# Side-chain substitutions in a minibinder against an S1 motif protein

A tryptophan set in a loop was the most distinctive residue of this site on the target, an S1 motif domain-containing protein from Gammaproteobacteria. Around it lay a surface built largely from strands, and the target's helices supplied a second patch. The binder was a helical miniprotein of 74 residues.

Target sequence: MNQDKVLATIKSKFDLGYIVVLESGEEAQLRVLEQKGRELEFHIAGTEEKLYGQQILVYITYRDERYCSVSQFSPAEREEREGLEKKKKYARETCKVGGRHIVEIENDYEWGYLCSEVSGFLSGAIKKPAPLLVVGQVIEAVIIGKNKNGAPYMEVYNSSNA

Starting binder: NKEVEIIVKLLKEAAKGKNVEENLIEAIRLLKKIGEDKISEELYKILLFYIFYLAKKFLSREGKEKVYYEYYFG

Co-folded model of the target and the binder:
């Protein structure tokens, strides 16, 4: 089940993560997106040298004669994460101008709002001027455009606030 | 890729808490200019992840506001 969990020692940093040394003496890559907890925070903050020599638990994700990669996430956690990522990517790629979505307001900024679908995987932004909305409010939004990354920006379709 | 090297430098400076807003705005502009066409999807996701992680870590609400504006509308 999870019998490929092993101890690894953090050796050094590269641009995409850490080089770790497994108990076998084999070097492996622990990439940024496979890190959690303090390891990720130190790597991003640039204080990673405080972790060198420390041991962490990892799962081997790929191995051949020349390359080994590891993750701090279990196979089940990675499967769930990858599934969610695919759904979010699909939602972004397939959403269309004119599409209507039920979204919850997550942030209220001077320029507008950030929002995410209540029962789906799309995130977007609403630019002001717009109806007055509050964080936590659920509204119907319509996509009016997409940026270069395919991320949609929207406007309120039906004002459901009073 | 020269733009990626610049983005990494900007993110390293921002990770030290130096000129975080300015560095992250420039990083996101460069990343959007490159797009997923010129670098791997994995590297693009990592760089974008770093940008928003550092924004959440270091920036005030007003600073984050500017980073999100740049991402969506810049």
């Amino acid at each position: 089940m999870n019998q490929d969990k092993v101890l690894a020692t953090i050796k050094s940093k590269f641009d995409l993560g850490y080089i770790v040394v497994l108990e076998s003496g084999e070097e492996a890559q622990l990439r940024v997106l496979e890190q959690k907890g303090r390891e990720l925070e130190f790597h991003i903050a640039g204080t990673e040298e405080k972790l060198y020599g420390q041991q962490i638990l990892v799962y081997i994700t790929y191995r051949d004669e020349r390359y080994c990669s590891v993750s701090q996430f279990s196979p089940a956690e990675r499967e769930e994460r990858e599934g969610l990522e695919k759904k979010k990517k699909y939602a972004r790629e397939t959403c269309k101008v004119g599409g209507r979505h039920i979204v919850e307001i997550e942030n209220d900024y001077e320029w507008g709002y950030l929002c995410s679908e209540v029962s789906g995987f799309l995130s977007g932004a609403i630019k002001k001027p717009a109806p007055l909305l509050v964080v936590g409010q659920v509204i119907e939004a319509v996509i009016i455009g997409k940026n270069k990354n395919g991320a949609p920006y929207m406007e309120v379709y039906n004002s459901s606030n009073a | 890729n020269k733009e990626v090297e610049i983005i990494v430098k900007l993110l390293k400076e921002a990770a030290k808490g130096k000129n975080v807003e300015e560095n992250l705005i420039e990083a996101i502009r460069l990343l959007k200019k490159i797009g997923e066409d010129k670098i791997s999807e994995e590297l693009y996701k990592i760089l974008l992840f770093y940008i928003f992680y550092l924004a959440k870590k270091f920036l005030s609400r007003e600073g984050k506001e500017k980073v999100y504006y740049e991402y969506y509308f810049g």

All structures were computed, and every statement about binding is a prediction drawn from a modelled interface, with nothing measured. Each variant was made from and compared with the reference, the best design up to that point, which initially was the starting binder. Substitutions always refer to the binder.

## Glu42→Met and Tyr72→Asp

Binder Glu42 formed a salt bridge with target Arg31, while binder Tyr72 lay against target Leu114, Gly124, Ala125 and Ala151. Replacing them with methionine and aspartate was predicted to diminish binding sharply. The variant could not be placed reliably on the target, so its contacts were unknown. Putting a carboxylate on a nonpolar surface was a plausible cause, although removing the charge opposite Arg31 may also have mattered.

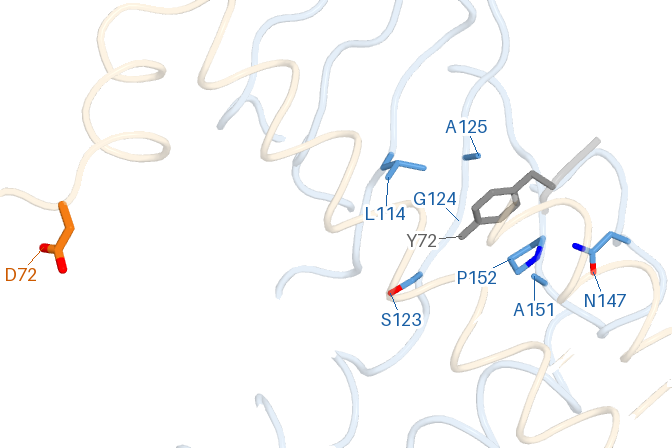
Tyr72→Asp, overlaid on the earlier design's pose, with the old side chain gray, the new one orange, and target Leu114, Ser123, Gly124, Ala125, Asn147, Ala151 and Pro152 blue. Throughout, dashed lines are the polar contacts of just the one model drawn; some don't hold up in repeat predictions, and the text doesn't count them.

## Arg61→His and Glu65→Ser

In binder helix 4, Arg61 touched target Tyr109 and hydrogen-bonded to the backbone of target Asp108. Binder Glu65 lay along target Tyr109, Glu110 and Trp111, bonding to the loop's backbone but bringing its charge close to that of Glu110. Histidine and serine were predicted to boost binding, and this variant became the reference.

His61 preserved the arginine's contacts. Ser65 kept the Tyr109 contact and a main-chain hydrogen bond to Trp111, and its side chain also bonded to that residue. Relief of repulsion from Glu110 was the likeliest explanation, though neither substitution was tested alone.

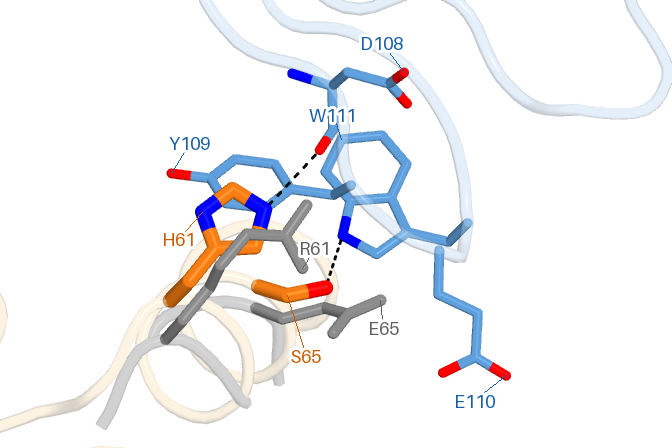
Glu65→Ser and Arg61→His beside target Asp108, Tyr109, Glu110 and Trp111.

## Ala15→Leu and Tyr69→Gln

Binder Ala15 only grazed target Ile44, and binder Tyr69 rested on target Trp111. With leucine and glutamine, predicted binding diminished. Leu15 reached target Glu41, Ile44 and Ala45, and Gln69 still met Trp111. Elsewhere, binder Tyr50 gained target Leu40, while binder Tyr71 lost target Ala151. Glutamine may have been a poorer partner for the indole, or the larger leucine may have shifted the binder.

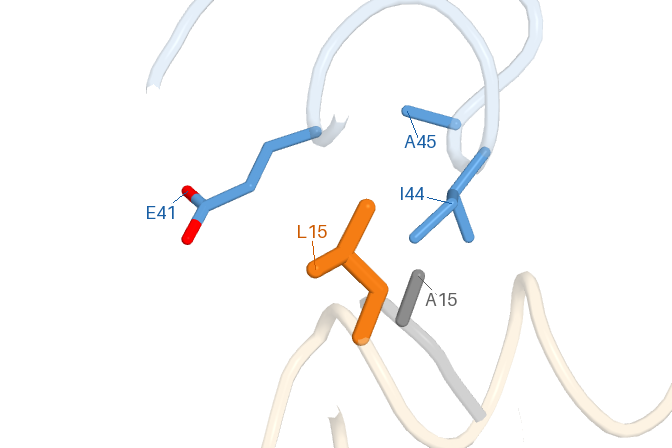
Ala15→Leu facing target Glu41, Ile44 and Ala45.

## Tyr50→Trp and Leu54→Phe

In binder helix 3, Tyr50 sat against target Val32, His43 and Ile44 and hydrogen-bonded to His43, while Leu54 just reached Ile44. Enlarging both left predicted binding about the same, and the reference stood. Trp50 retained Val32 and His43 but lost the hydrogen bond and Ile44, which Phe54 now covered. The gain and losses may have cancelled.

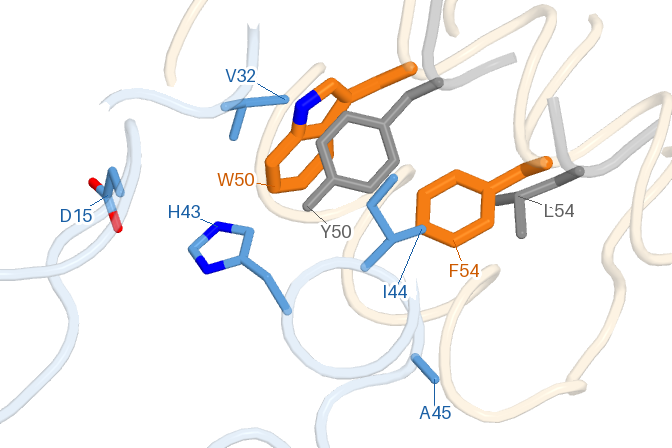
Tyr50→Trp and Leu54→Phe with target Asp15, Val32, His43, Ile44 and Ala45.

## Tyr68→Arg

Binder Tyr68 leaned on target Tyr109 and Leu114. Arginine here, with no other change, was predicted to diminish binding greatly. It touched the same residues, so the contacts alone did not explain the loss. Probably a flexible, charged side chain was a poor replacement for a ring on this hydrophobic surface.

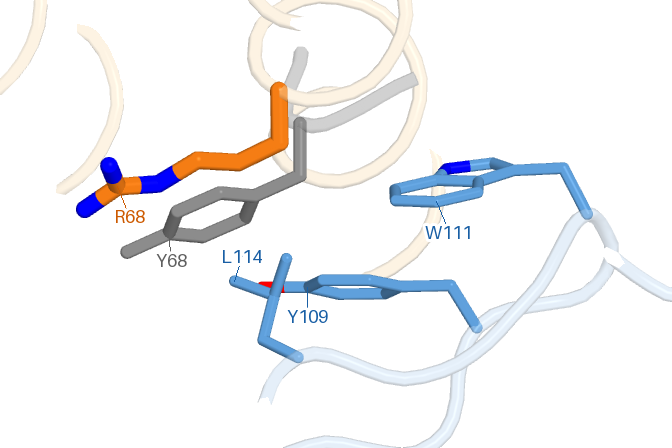
Tyr68→Arg near target Tyr109, Trp111 and Leu114.

## Lys45→Arg

Binder Lys45 made a salt bridge with target Glu85. Arginine was predicted to make little difference to binding and was not kept. It lay against target Leu33 and Glu85 and paired with target Glu82, apparently exchanging one salt bridge for a comparable one.

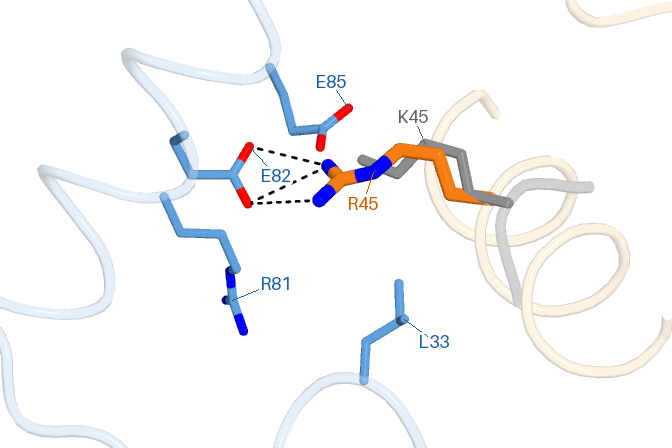
Lys45→Arg among target Leu33, Arg81, Glu82 and Glu85.

## Tyr50→Thr and Ser65→Glu

Binder Tyr50 engaged target Val32, His43 and Ile44, and binder Ser65 engaged target Tyr109 and Trp111. Introducing threonine and restoring glutamate diminished predicted binding. Thr50 kept only a faint contact with Ile44, while Glu65 recovered its bonds to the loop backbone and again approached target Glu110. Lost aromatic packing and renewed repulsion could each have contributed.

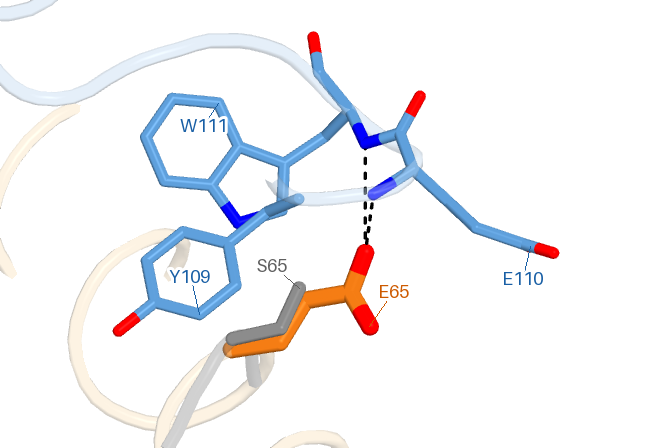
Ser65→Glu alongside target Tyr109, Glu110 and Trp111.

## Tyr72→Met and Phe73→Gln

Near the binder's C terminus, Tyr72 covered target Leu114, Gly124, Ala125 and Ala151, and its neighbour Phe73 nestled among target Trp111, Ala125, Lys127 and Tyr153. Removing both rings was predicted to diminish binding.

Met72 touched Trp111 and Ala151 and made backbone hydrogen bonds to target Asn147 and Tyr153, but Gln73 scarcely reached Tyr153. Binder Tyr44 lost its hydrogen bond to target Asn149, and binder Tyr71 lost Asn147 and Ala151. This suggested that the rings helped to seat the surrounding interface.

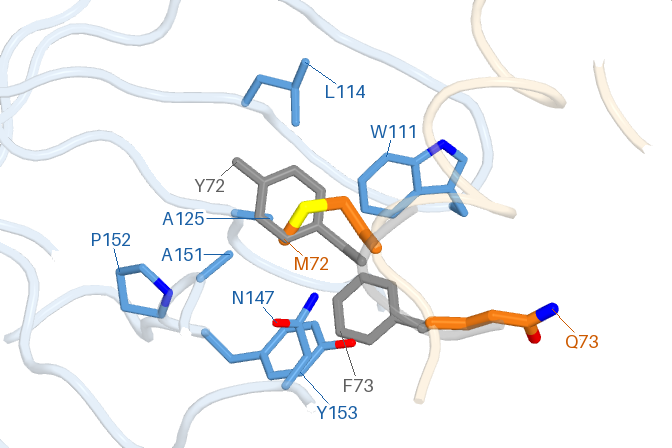
Tyr72→Met and Phe73→Gln with target Trp111, Leu114, Ala125, Asn147, Ala151, Pro152 and Tyr153.

## Glu42→Tyr and Ile46→Val

Binder Glu42 paired with target Arg31, and binder Ile46 contacted target Leu16 and Leu33. Predicted binding held steady with tyrosine and valine, so neither was adopted. Tyr42 spread over Leu16, Arg31 and Leu33, and Val46 met target Val32 and Leu33. The added packing may have compensated for the salt bridge.

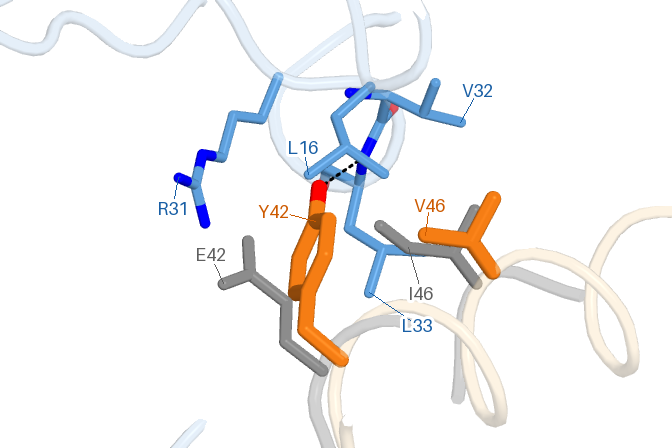
Ile46→Val and Glu42→Tyr against target Leu16, Arg31, Val32 and Leu33.

## Lys16→Leu

Lys16, in binder helix 1, had no persistent contact with the target. Leucine was predicted neither to boost nor to diminish binding appreciably, and the reference remained. It too found no lasting partner, which probably explained the indifference.

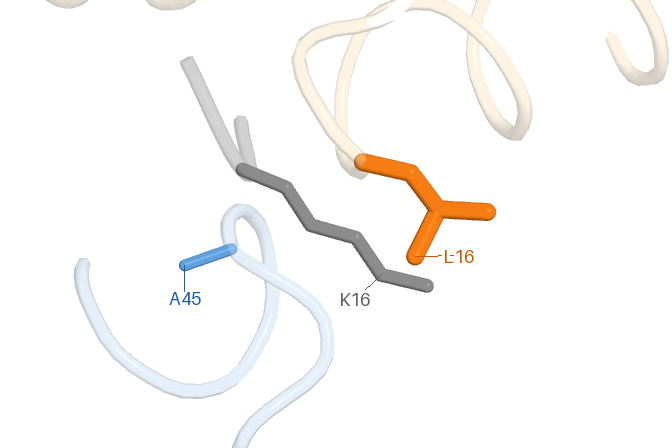
Lys16→Leu shown with target Ala45.

## Ile46→Tyr and Lys64→Phe

Binder Ile46 lay on target Leu16 and Leu33, while binder Lys64 brushed target Tyr109. Aromatic replacements left predicted binding essentially unchanged and were not retained. Tyr46 contacted target Arg31 and Leu33, and Phe64 remained marginal. Binder Glu36, Ser65 and Tyr72 gained contacts with target Arg92, Trp111 and Pro152, respectively. These gains were perhaps offset as binder His61 lost its bond to target Asp108 and binder Tyr68 left Tyr109.

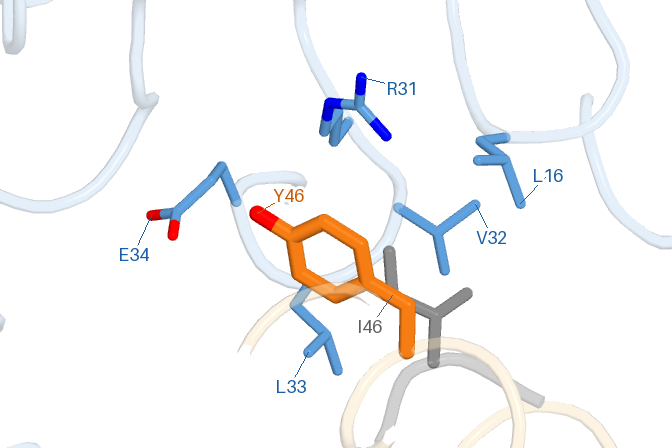
Ile46→Tyr with target Leu16, Arg31, Val32, Leu33 and Glu34.

## Lys32→Met

Lys32, in binder helix 2, made glancing contact with target Asn149. Methionine was predicted to boost binding and entered the reference. It only skimmed target Lys148 and Asn149, so the contacts explained little. Removing a positive charge near Lys148 may have helped.

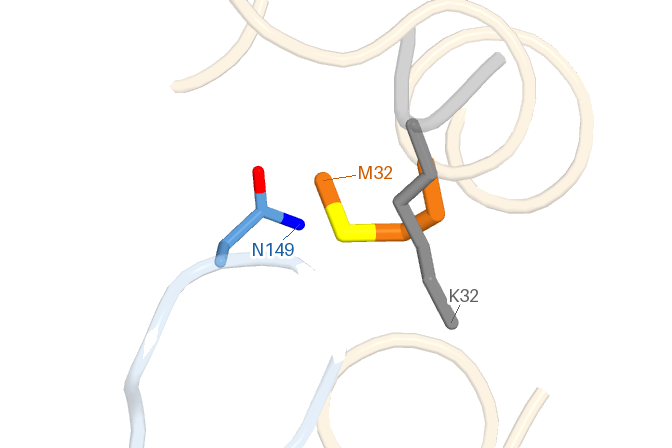
Lys32→Met beside target Asn149.

## Ile46→Val and Tyr69→Phe

In the new reference, binder Ile46 touched target Leu16, Val32 and Leu33, and binder Tyr69 rested on target Trp111. Trimming both had no clear effect on predicted binding, and the reference stayed. Val46 kept only Leu33, while Phe69 remained on Trp111, suggesting that the tyrosine hydroxyl was dispensable.

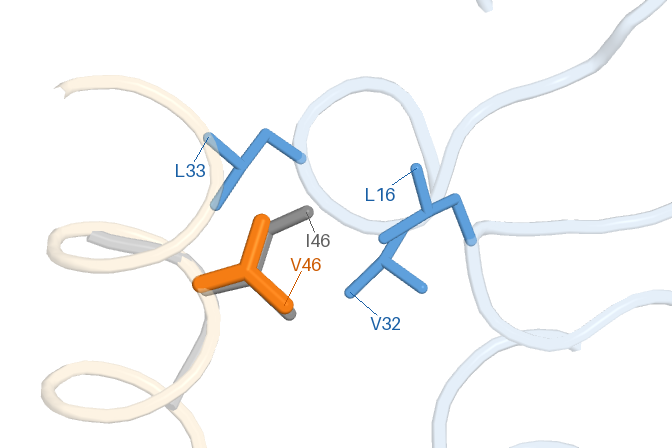
Ile46→Val opposite target Leu16, Val32 and Leu33.

## Tyr68→Ile

Binder Tyr68, still against target Tyr109 and Leu114, was changed to isoleucine. Binding was predicted to diminish. Ile68 kept both partners and added target Trp111, and binder Tyr69 gained target Lys127, but binder Ser65 lost a hydrogen bond to Trp111. Taken with the arginine variant, this implied that the ring's shape mattered as well as its hydrophobicity.

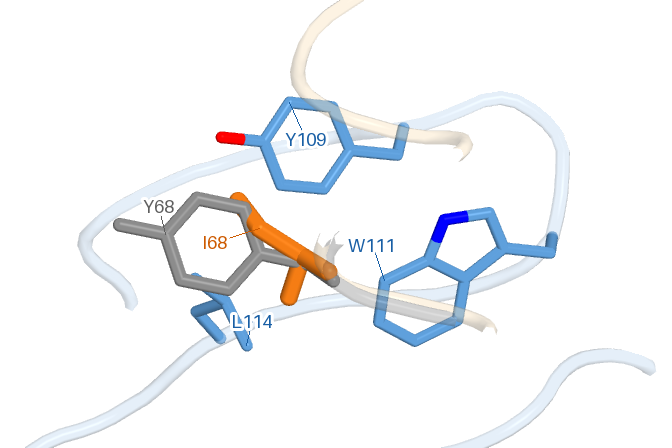
Tyr68→Ile near target Tyr109, Trp111 and Leu114.

## Phe49→Leu and Tyr72→Ser

Binder Phe49 pressed against target Leu33 and Leu40, and binder Tyr72 against target Leu114, Gly124, Ala125 and Ala151. The smaller pair was predicted to diminish binding. Leu49 made only light contact with target Val32, Leu33 and Leu40. Ser72 offered just a backbone hydrogen bond to target Asn147, while binder Tyr71 lost its own bond there and its contact with Ala151. Both patches were probably underfilled, though their shares in the loss could not be separated.

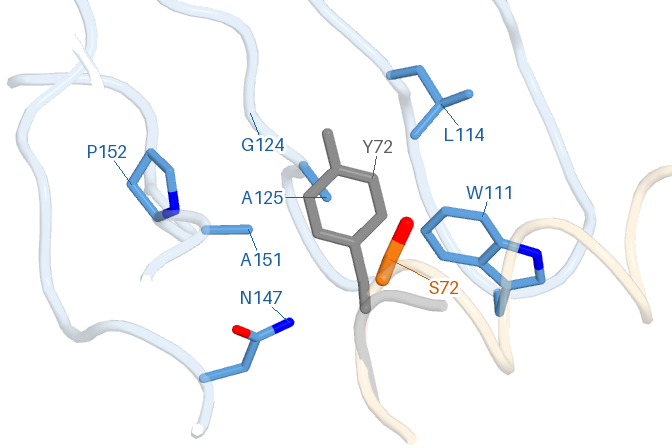
Tyr72→Ser with target Trp111, Leu114, Gly124, Ala125, Asn147, Ala151 and Pro152.

## Met32→Asn and Phe73→Val

Binder Met32 skirted target Lys148 and Asn149, whereas binder Phe73 fitted among target Trp111, Ala125, Lys127 and Tyr153. Asparagine and valine diminished predicted binding severely.

Asn32 kept the same slight contacts, but Val73 held only Trp111. Binder Tyr71 traded target Ala151 for Asn149, and binder Tyr72 gained Trp111 and a backbone bond to target Asn147. The contacts pointed to the missing ring, but position 32 had already mattered while touching little and could not be excluded.

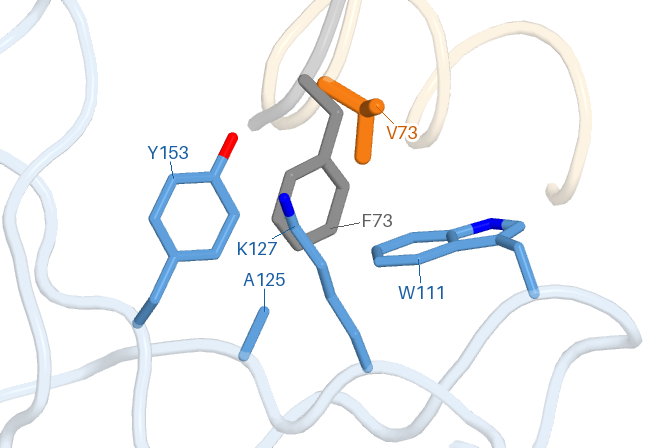
Phe73→Val among target Trp111, Ala125, Lys127 and Tyr153.

## Leu48→Met and Leu54→Met

Binder Leu48 had no stable target contact, and binder Leu54 lay against target Ile44. Methionine at both positions was predicted to boost binding, and the pair was carried forward. Met48 just reached target Asn149 and Met54 only grazed Ile44, which hardly accounted for the gain. The effect may have been indirect, since binder Glu36 acquired a salt bridge with target Lys89 and binder Tyr44 settled against Asn149.

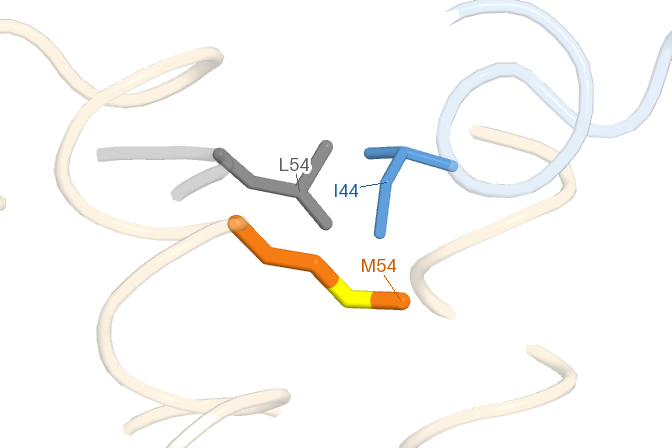
Leu54→Met beside target Ile44.

## Glu41→Asp and Ile46→Val

Binder Glu41 formed a salt bridge with target Lys89, and binder Ile46 touched target Leu16 and Leu33. Shortening both left predicted binding much as it was, and the reference was kept. Asp41 barely reached Lys89, Val46 added target Val32, and binder Lys33 gained a backbone hydrogen bond to target Lys148. These additions may have balanced the lost bridge.

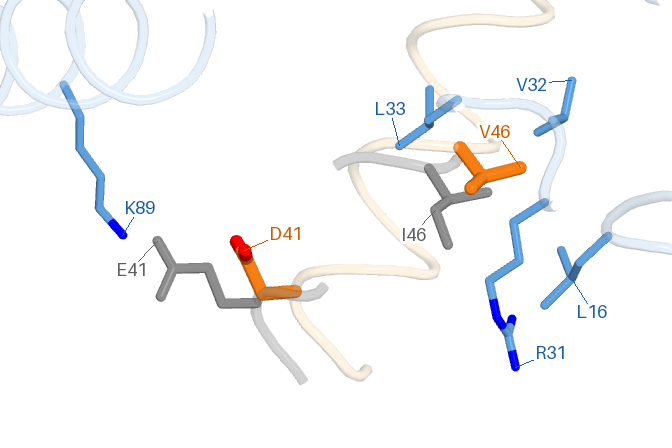
Ile46→Val and Glu41→Asp with target Leu16, Arg31, Val32, Leu33 and Lys89.

## The resulting design and the target's preferences

The best design carried Lys32→Met, Leu48→Met, Leu54→Met, Arg61→His and Glu65→Ser. Together these were predicted to boost binding greatly over the start, and the interface was modelled with confidence.

Final binder: NKEVEIIVKLLKEAAKGKNVEENLIEAIRLLMKIGEDKISEELYKILMFYIFYMAKKFLSHEGKSKVYYEYYFG

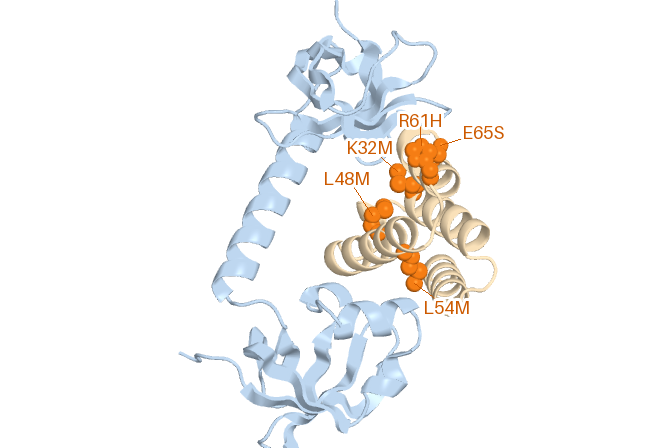
The whole final complex, with the target pale blue, the binder pale orange, and side chains that differ from the start as orange spheres.

Above all, the predictions favored aromatic side chains on binder helix 4, covering target Trp111 and the neighbouring strands. The evidence was cleanest for binder Tyr68, where arginine and isoleucine each fared worse alone. Binder Tyr72 and Phe73 were changed only in paired substitutions, but every such variant lost ground, and position 69 accepted tyrosine or phenylalanine. Along target Asp108 to Trp111, the preferred combination was histidine at binder position 61 with a small, neutral serine at 65.

On the target's helical patch, paired variants supported large rings at binder positions 49 and 50. At the rim, methionine was favored at binder position 32 and jointly at 48 and 54, while positions 16, 41, 42, 45, 46 and 64 tolerated change without predicted benefit. The predictions argued against shrinking the interface aromatics, placing charge on the nonpolar surface around target Leu114, and, more tentatively, setting like charges beside target Glu110 or Lys148.